Seventeen rounds of change to a nanobody against a Spiroplasma PPC domain protein

The target is a PPC domain-containing protein from Spiroplasma, and the binder is a nanobody.

Target sequence: MEIKERSNRILLIMNSGENIKAILNDVVFQYGIIEATIYGFGYCKEIEWGTLEKEDPIFYKKNFLKKTAIISSFNGSITDRNIHVHMSGIGTNNFIFSGHFISAISGENFSVTLDILKTE

Starting nanobody sequence, numbered sequentially from its first residue: QVQLQESGGGSVQPGGSLTLSCAASGYTFGIAVMGWFRQAPGKENEGVAAIRTGDGRTTYADSVKGRFTISRDNAKDTVYLRMNSLKPEDTAIYYCASDSDDYLAFSSFAYWGQGTQVTVSS

A model of the two together, with the target as the first chain:
């Protein structure tokens, strides 16, 4: 993984086969990130996500794909050091999926930008 | 990998209180959220309360807010559900559950206990 820092922004360029959720957790811890925005895109080899099943209270169904997919959006935030991301992607045969990001293994050219909201 | 054991169920009168306990054992380092679900006769399983182990934040179903409190003993890998002002509609089998996803919400959690009966009747 390559890390590029510019002012309040961190760009993560992942190698194929890395644990995206673990990397994000490690970066939050190592950089002491309290609040930030997250945006990214790229390929994944595996992905787990949640889809809304009930809304009162909220309950999500877990879904898993162990195949290459294009992650077209990867949008979220860090608040009080907690990562919350929603994503959308396209697998083979035009399989479109979207929801709450749980975990993934990076494929080709997966990159994430953290735009840190600095505090005093 | 993770084993969950509930205790503290029983029968009480309306307005009464109970405290449920859930002890986690096995590979507990992977637990990010623990919580309680319940299933009443003829009803679907529903989330009751959950706690995130990393920061102690909690969420509750609207039907139990203000009456139930979830808490965790970090040293013992144990969560508690203190249930006050119990109503007949709280009668259910209560299940402890845990998950590795750290988003504080209800879902199909990875590990489940065997359940403990709570009965509220006069």
């Amino acid at each position: 993984m390559e890390i590029k820092e510019r002012s309040n922004r961190i760009l993560l360029i992942m190698n194929s086969g890395e644990n995206i959720k673990a990397i994000l957790n490690d970066v939050v811890f190592q950089y002491g990130i309290i609040e930030a925005t997250i945006y990214g895109f790229g390929y994944c080899k595996e992905i787990e996500w949640g889809t809304l099943e009930k809304e009162d209270p909220i309950f999500y169904k877990k879904n898993f794909l162990k195949k290459t997919a294009i992650i077209s959006s990867f949008n979220g935030s860090i608040t009080d050091r907690n990562i919350h991301v929603h994503m959308s992607g396209i697998g083979t045969n035009n399989f479109i999926f979207s929801g709450h990001f749980i975990s993934a293994i990076s494929g080709e050219n997966f990159s994430v930008t953290l735009d840190i909201l600095k505090t005093e | 990998q993770v084993q969950l054991q509930e205790s503290g169920g029983g029968s009480v009168q309306p307005g009464g209180s109970l405290t449920l306990s859930c002890a986690a054992s096995g590979y507990t380092f992977g637990i990010a959220v623990m919580g309680w679900f319940r299933q009443a006769p003829g009803k679907e399983n529903e989330g009751v309360a959950a706690i995130r182990t990393g920061d102690g934040r909690t969420t509750y179903a609207d039907s139990v807010k203000g009456r139930f409190t979830i808490s965790r003993d970090n040293a013992k890998d144990t969560v508690y559900l203190r249930m006050n002002s119990l109503k007949p509609e709280d009668t259910a089998i209560y299940y402890c559950a845990s998950d590795s996803d750290d988003y504080l919400a209800f879902s199909s959690f990875a590990y489940w206990g065997q359940g403990t009966q709570v009965t509220v009747s006069s």

The structures and binding outcomes described here were all computed, not measured, so experiments could well disagree with them.

Round 1 tested D101A, a change in CDR3, the nanobody's third binding loop. With D101A, predicted binding came out far weaker than for the parent sequence, meaning the best design so far, which here was the starting one. The parent sequence therefore stayed in place. D101 had formed a salt bridge with the target's K21, hydrogen-bonded to the target's Y60 and H100, and packed against its I102. With alanine, the model could not settle on a reliable placement. Alanine has neither charge nor hydrogen-bonding groups in its side chain, which probably explains much of the loss.

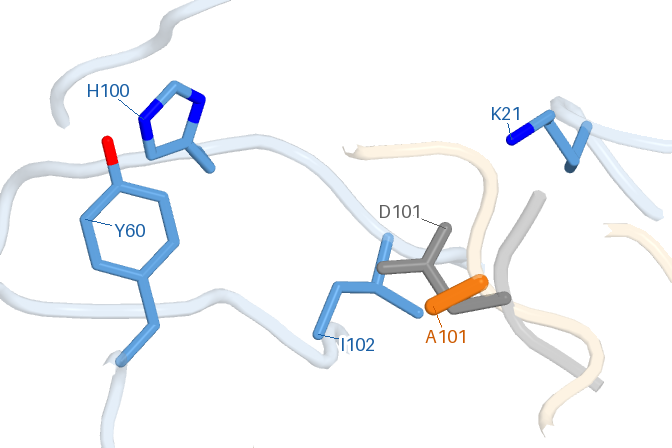
D101A in close-up, with the old side chain in gray, the new one in orange and target residues K21, Y60, H100 and I102 in blue. Here and below, any dashes link polar atoms that lie close in one sampled model; the discussion ignores those that don't recur across predictions.

Round 2 combined R57S in CDR2 with S107V in CDR3. In terms of binding the target, the pair presumably made the binder far inferior to the parent sequence, and neither change was kept. R57 had formed a salt bridge with the target's D80, while S107 had rested against the target's Y60. No trustworthy pose emerged for the variant. Serine cannot replace arginine's positive charge, and valine is greasier than serine, so either change could plausibly have hurt. This round alone could not separate them.

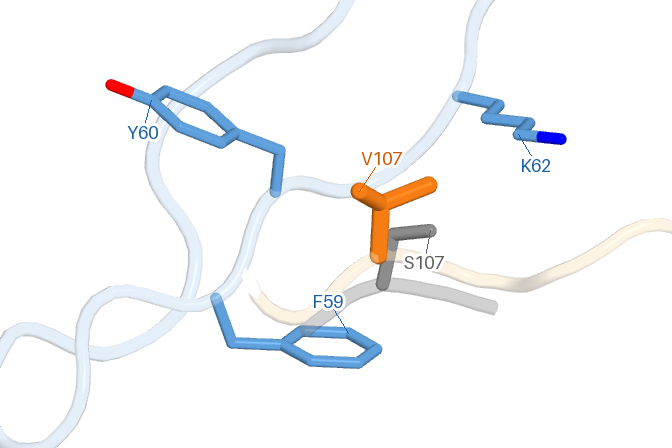
S107V in close-up, with target residues F59, Y60 and K62.

Round 3 tested S108D, near the far end of CDR3. Incorporating S108D was predicted to boost affinity, and the change was carried forward. S108 had contributed a hydrogen bond from its backbone to the target's K62. D108 kept that bond, and its side chain also packed against the target's F59. A likely reason is that a negative charge suits a neighborhood containing the positively charged K62, although no salt bridge between the two appeared in the model.

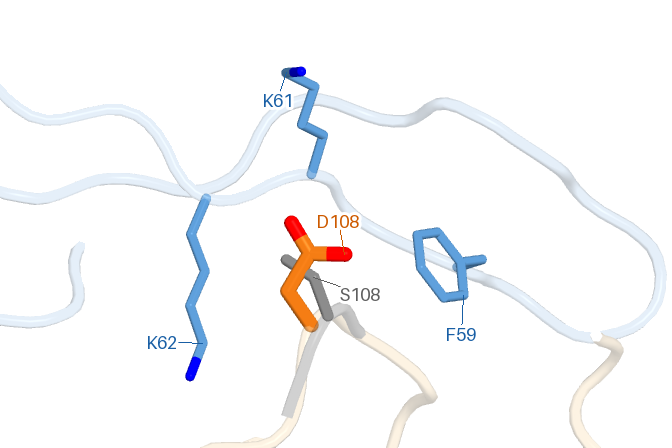
S108D in close-up, with target residues F59, K61 and K62.

Round 4 tested S100H, toward the start of CDR3. For the S100H variant, predicted affinity was about matched to the parent sequence, so the parent, now carrying D108, stayed as it was. S100 had made no lasting contact with the target. The histidine reached only marginal contact with the target's E48, K62 and I102. A larger side chain that finds so little to hold would be expected to change little.

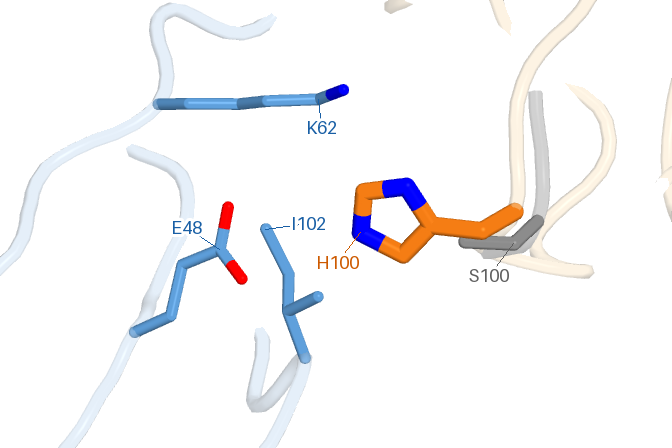
S100H in close-up, with target residues E48, K62 and I102.

Round 5 returned to position 101 with D101E. With D101E, predicted binding came out weaker than for the parent sequence, and the aspartate was retained. Glutamate carries the same negative charge, and it kept both the salt bridge with the target's K21 and the packing on I102. What disappeared were the hydrogen bonds to the target's Y60 and H100. Glutamate's side chain is longer, so the likely lesson is that charge alone was not enough here and that the shorter acid fitted better.

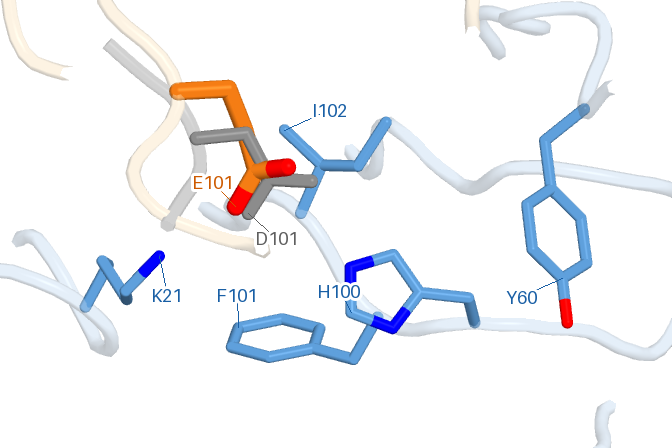
D101E in close-up, with target residues K21, Y60, H100, F101 and I102.

Round 6 made the same kind of swap next door, D102E. In terms of binding the target, D102E presumably left the binder about on par with the parent sequence, which was not replaced. D102 had formed a salt bridge with the target's K21, and E102 formed it too. Elsewhere, the nanobody's R57 gained packing against the target's D80. Because the one contact at this position was a charge pairing, either acid could probably serve.

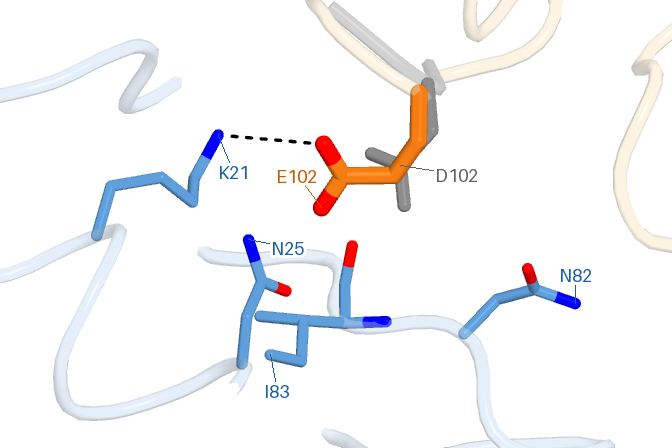
D102E in close-up, with target residues K21, N25, N82 and I83.

Round 7 altered four CDR3 positions at once: D101T, D102P, Y103T and D108E. Incorporating them together was predicted to reduce affinity severely, and none was kept. The parent's D101 and D102 had both paired with the target's K21, Y103 had packed on the target's Y60, H84 and H100, and D108 had sat against F59. The model found no dependable pose for the variant. Losing two negative charges and an aromatic ring together probably did much of the damage, but the individual shares cannot be told apart.

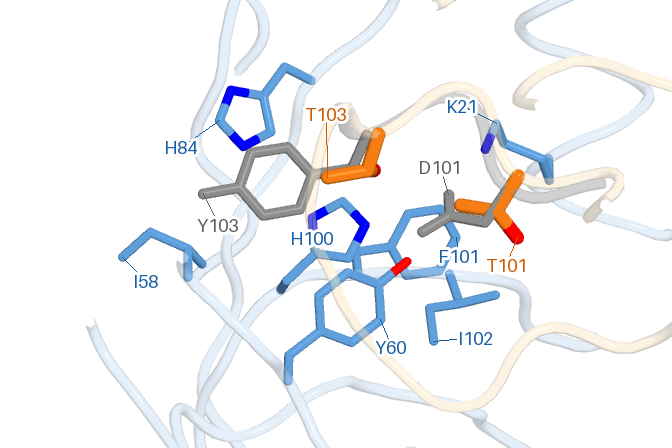
D101T and Y103T laid onto the earlier design's pose, with target residues K21, I58, Y60, H84, H100, F101 and I102.

Round 8 tried another CDR3 quartet: D102N, Y103F, A105S and D108T. For this variant, predicted affinity was greatly decreased relative to the parent sequence, which stayed unchanged. Many contacts nevertheless survived. F103 still packed on the target's Y60, H84 and H100, T108 kept its contacts with F59 and K62, and S105 even added a side-chain hydrogen bond to the backbone of I58. The clear loss was the salt bridge to K21, since asparagine is uncharged. That may have contributed, but the contacts do not fully explain so large a drop.

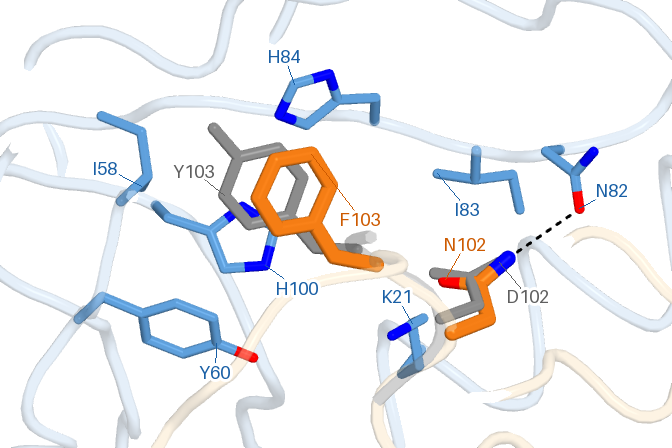
Y103F and D102N in close-up, with target residues K21, I58, Y60, N82, I83, H84 and H100.

Round 9 tested S107V by itself. With S107V, predicted binding came out far weaker than for the parent sequence, and the serine stayed. The packing of S107 on the target's Y60 could not be traced in the variant, because no reliable pose was found. Valine is bulkier than serine and lacks its hydroxyl group, and either difference may be to blame. The result also shows that valine here was enough for a large predicted loss without R57S, though it leaves the cost of R57S unknown.

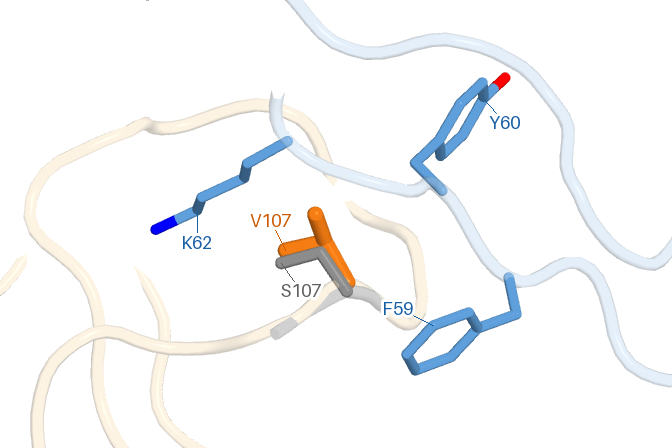
S107V in close-up, with target residues F59, Y60 and K62.

Round 10 went the other way in size with S107G. In terms of binding the target, S107G presumably made the binder inferior to the parent sequence, so it was dropped. Glycine has no side chain beyond a hydrogen, and it kept only faint contact with the target's F59 and Y60. The neighboring D108 gained a backbone-to-backbone hydrogen bond with Y60 and some packing on K62, but these did not rescue the prediction. The likely inference is that this position needs a small side chain rather than none.

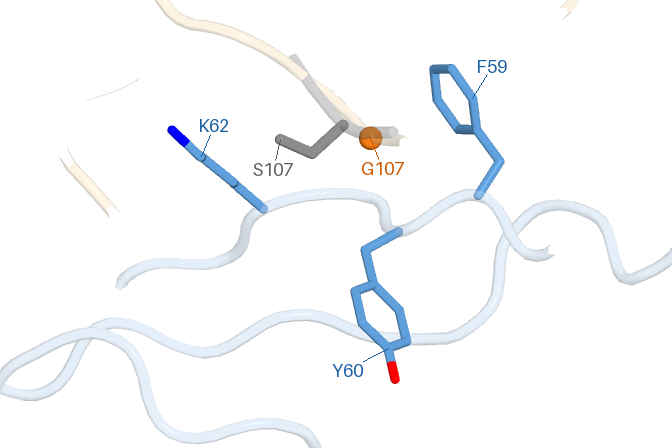
S107G in close-up, with target residues F59, Y60 and K62.

Round 11 paired S100H, seen before, with Y103W. Incorporating both was predicted to boost affinity, and both were carried forward. The binder's H100 again made no lasting contact. W103 kept the tyrosine's packing on the target's Y60, H84 and H100 and extended it to I58, while D108 gained packing on K62. Since S100H alone had made little difference to the same parent, the gain probably depended on the tryptophan, whose larger aromatic surface suits this cluster of rings.

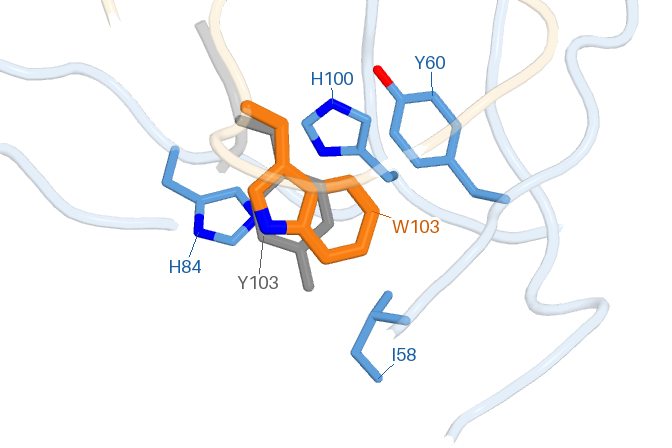
Y103W in close-up, with target residues I58, Y60, H84 and H100.

Round 12 moved to CDR2 with D55N. For the D55N variant, predicted affinity was about matched to the parent sequence, so D55 remained. D55 had hydrogen-bonded to the target's N82 but also lay near D80, which carries the same negative charge. Asparagine removed that repulsion but kept only slight contact with D80. R52 gained a hydrogen bond to N82, while D108 lost its packing on K62. These gains and losses may simply have offset each other.

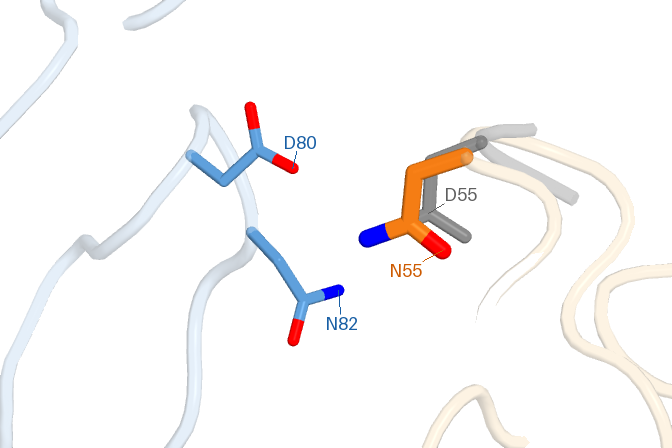
D55N in close-up, with target residues D80 and N82.

Round 13 combined T53V in CDR2 with F106W, S107T and A110D in CDR3. With these four changes, predicted binding came out stronger than for the parent sequence, and all four were carried forward. V53, like T53, made no lasting contact. W106 kept the phenylalanine's packing on the target's P57 and F59, though one backbone hydrogen bond, to I58, was lost. T107 still packed on Y60 and added a side-chain hydrogen bond to its backbone, and D110 formed a salt bridge with K62. The binder's R52 and H100 also gained hydrogen bonds, to N82 and E48. The new polar and charged contacts offer a plausible reason, but no single change can claim the credit.

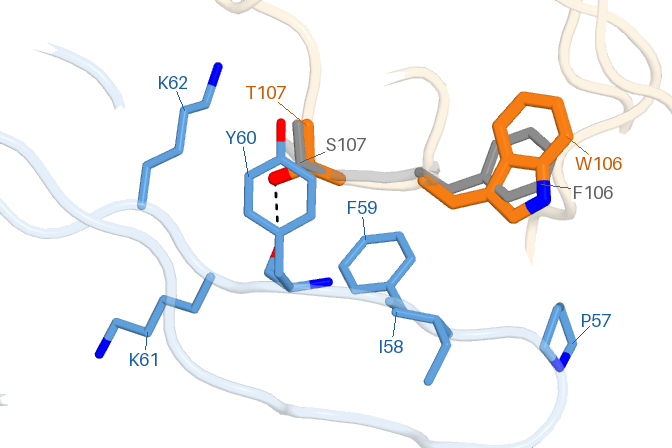
F106W and S107T in close-up, with target residues P57, I58, F59, Y60, K61 and K62.

Round 14 returned to CDR2 with D55H. In terms of binding the target, D55H presumably made the binder inferior to the parent sequence, and it was not kept. D55 had hydrogen-bonded to the target's N82, whereas H55 packed against R81 instead. The nearby salt bridge between the nanobody's R57 and the target's D80 was also lost. Histidine is bulkier than aspartate or asparagine, so it may have disturbed its surroundings in a way that asparagine had not.

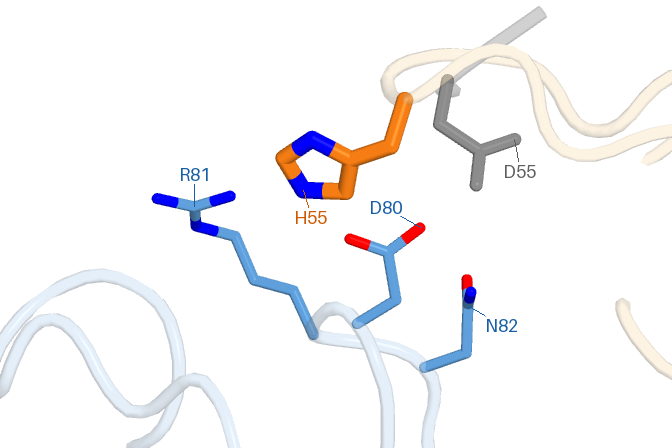
D55H in close-up, with target residues D80, R81 and N82.

Round 15 combined D101E with W106F, restoring the original phenylalanine. Incorporating both was predicted to reduce affinity greatly, and the parent stood. E101 formed a salt bridge with the target's K21 and kept its bond to H100, but lost the one to Y60. F106 still packed on P57 and F59 and regained the backbone bond to I58. R52 lost its contacts with N82, and the binder's H100 lost its bond to E48. These scattered losses may have outweighed the gains, but the two changes cannot be judged separately.

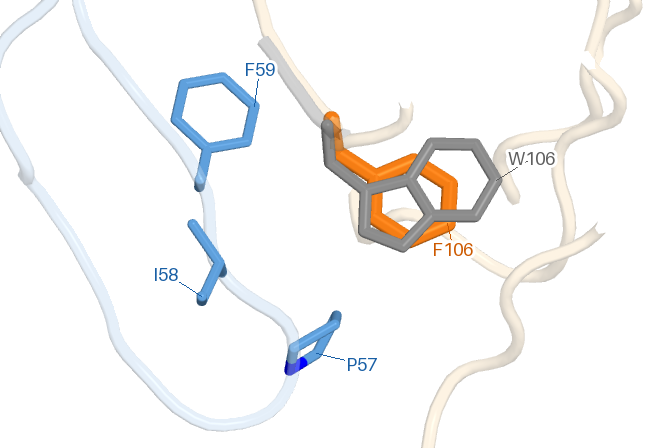
W106F in close-up, with target residues P57, I58 and F59.

Round 16 kept D101E but paired it with W106Y. For this variant, predicted affinity was greatly decreased relative to the parent sequence, which again held its place. No reliable pose was found, so the fate of D101's hydrogen bonds and W106's packing could not be followed. Glutamate had already looked unfavorable at 101 by itself, and tyrosine is smaller than tryptophan. Both may have contributed, in unknown proportion.

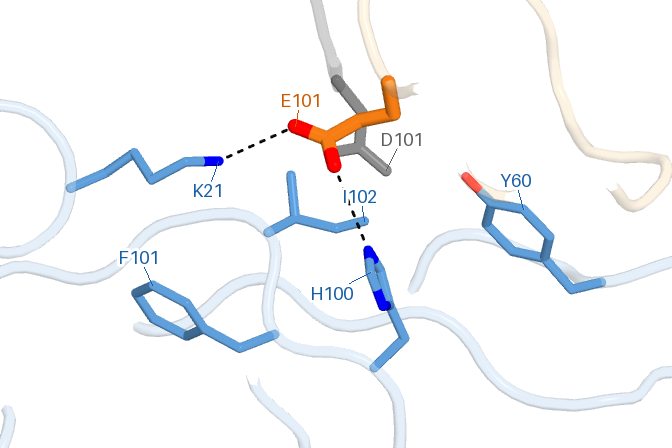
D101E in close-up, with target residues K21, Y60, H100, F101 and I102.

Round 17 changed R52Q in CDR2 together with W103S, D108F and D110W in CDR3. With these four changes, predicted binding came out far weaker than for the parent sequence, and none was adopted. The parent's R52 had contacted the target's N82, W103 had packed on its Y60, H84 and H100, and D108 and D110 had both engaged K62. The model gave no dependable pose. The set removed three charges and a large aromatic side chain, which is a likely cause overall, though not one that can be divided among the changes.

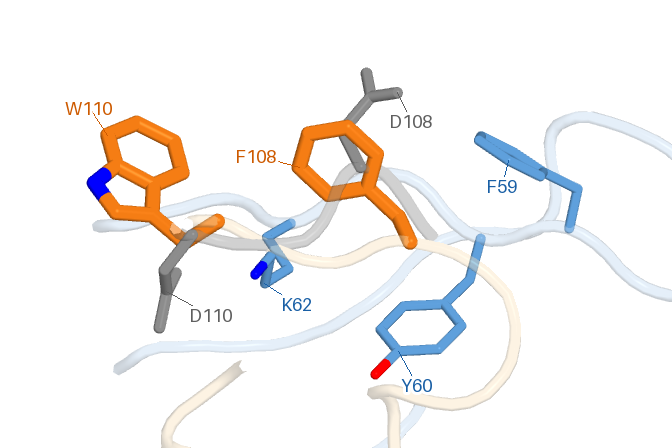
D108F and D110W laid onto the earlier design's pose, with target residues F59, Y60 and K62.

The best design overall was therefore the one reached in round 13, carrying T53V, S100H, Y103W, F106W, S107T, S108D and A110D. It was predicted to bind far more strongly than the starting nanobody.

Final nanobody sequence: QVQLQESGGGSVQPGGSLTLSCAASGYTFGIAVMGWFRQAPGKENEGVAAIRVGDGRTTYADSVKGRFTISRDNAKDTVYLRMNSLKPEDTAIYYCASDHDDWLAWTDFDYWGQGTQVTVSS

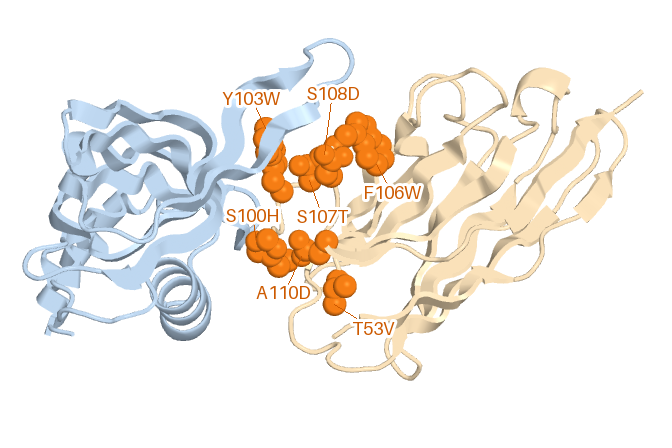
The whole final complex, with the target in pale blue, the binder in pale orange and the side chains that differ from the start shown as orange spheres.

Taken together, the predictions favor a binder whose CDR3 brings negative charge to the target's lysines and aromatic surface to its rings. Position 101 is the most exacting: aspartate was favored, while alanine and even glutamate lost ground when tried alone. Position 102 appears to need an acid facing K21, and there aspartate and glutamate served about equally well. Position 103 favors a large aromatic side chain against Y60, H84 and H100, with tryptophan looking better than tyrosine.

Position 107 favors a small side chain with a hydroxyl group beside Y60. Glycine was worse and valine much worse, while threonine did well, though only in company. Aspartate was favored over serine at 108. Tryptophan at 106, against P57 and F59, and aspartate at 110, paired with K62, both belonged to an improved set, so their separate worth remains unproven.

In CDR2, position 55 tolerated asparagine but not histidine, and R57 is probably worth keeping for its pairing with D80, although its loss was never tested alone. The predictions advise against greasy side chains at 107, against lengthening the acid at 101, and against stripping several charged or aromatic contacts from CDR3 at once.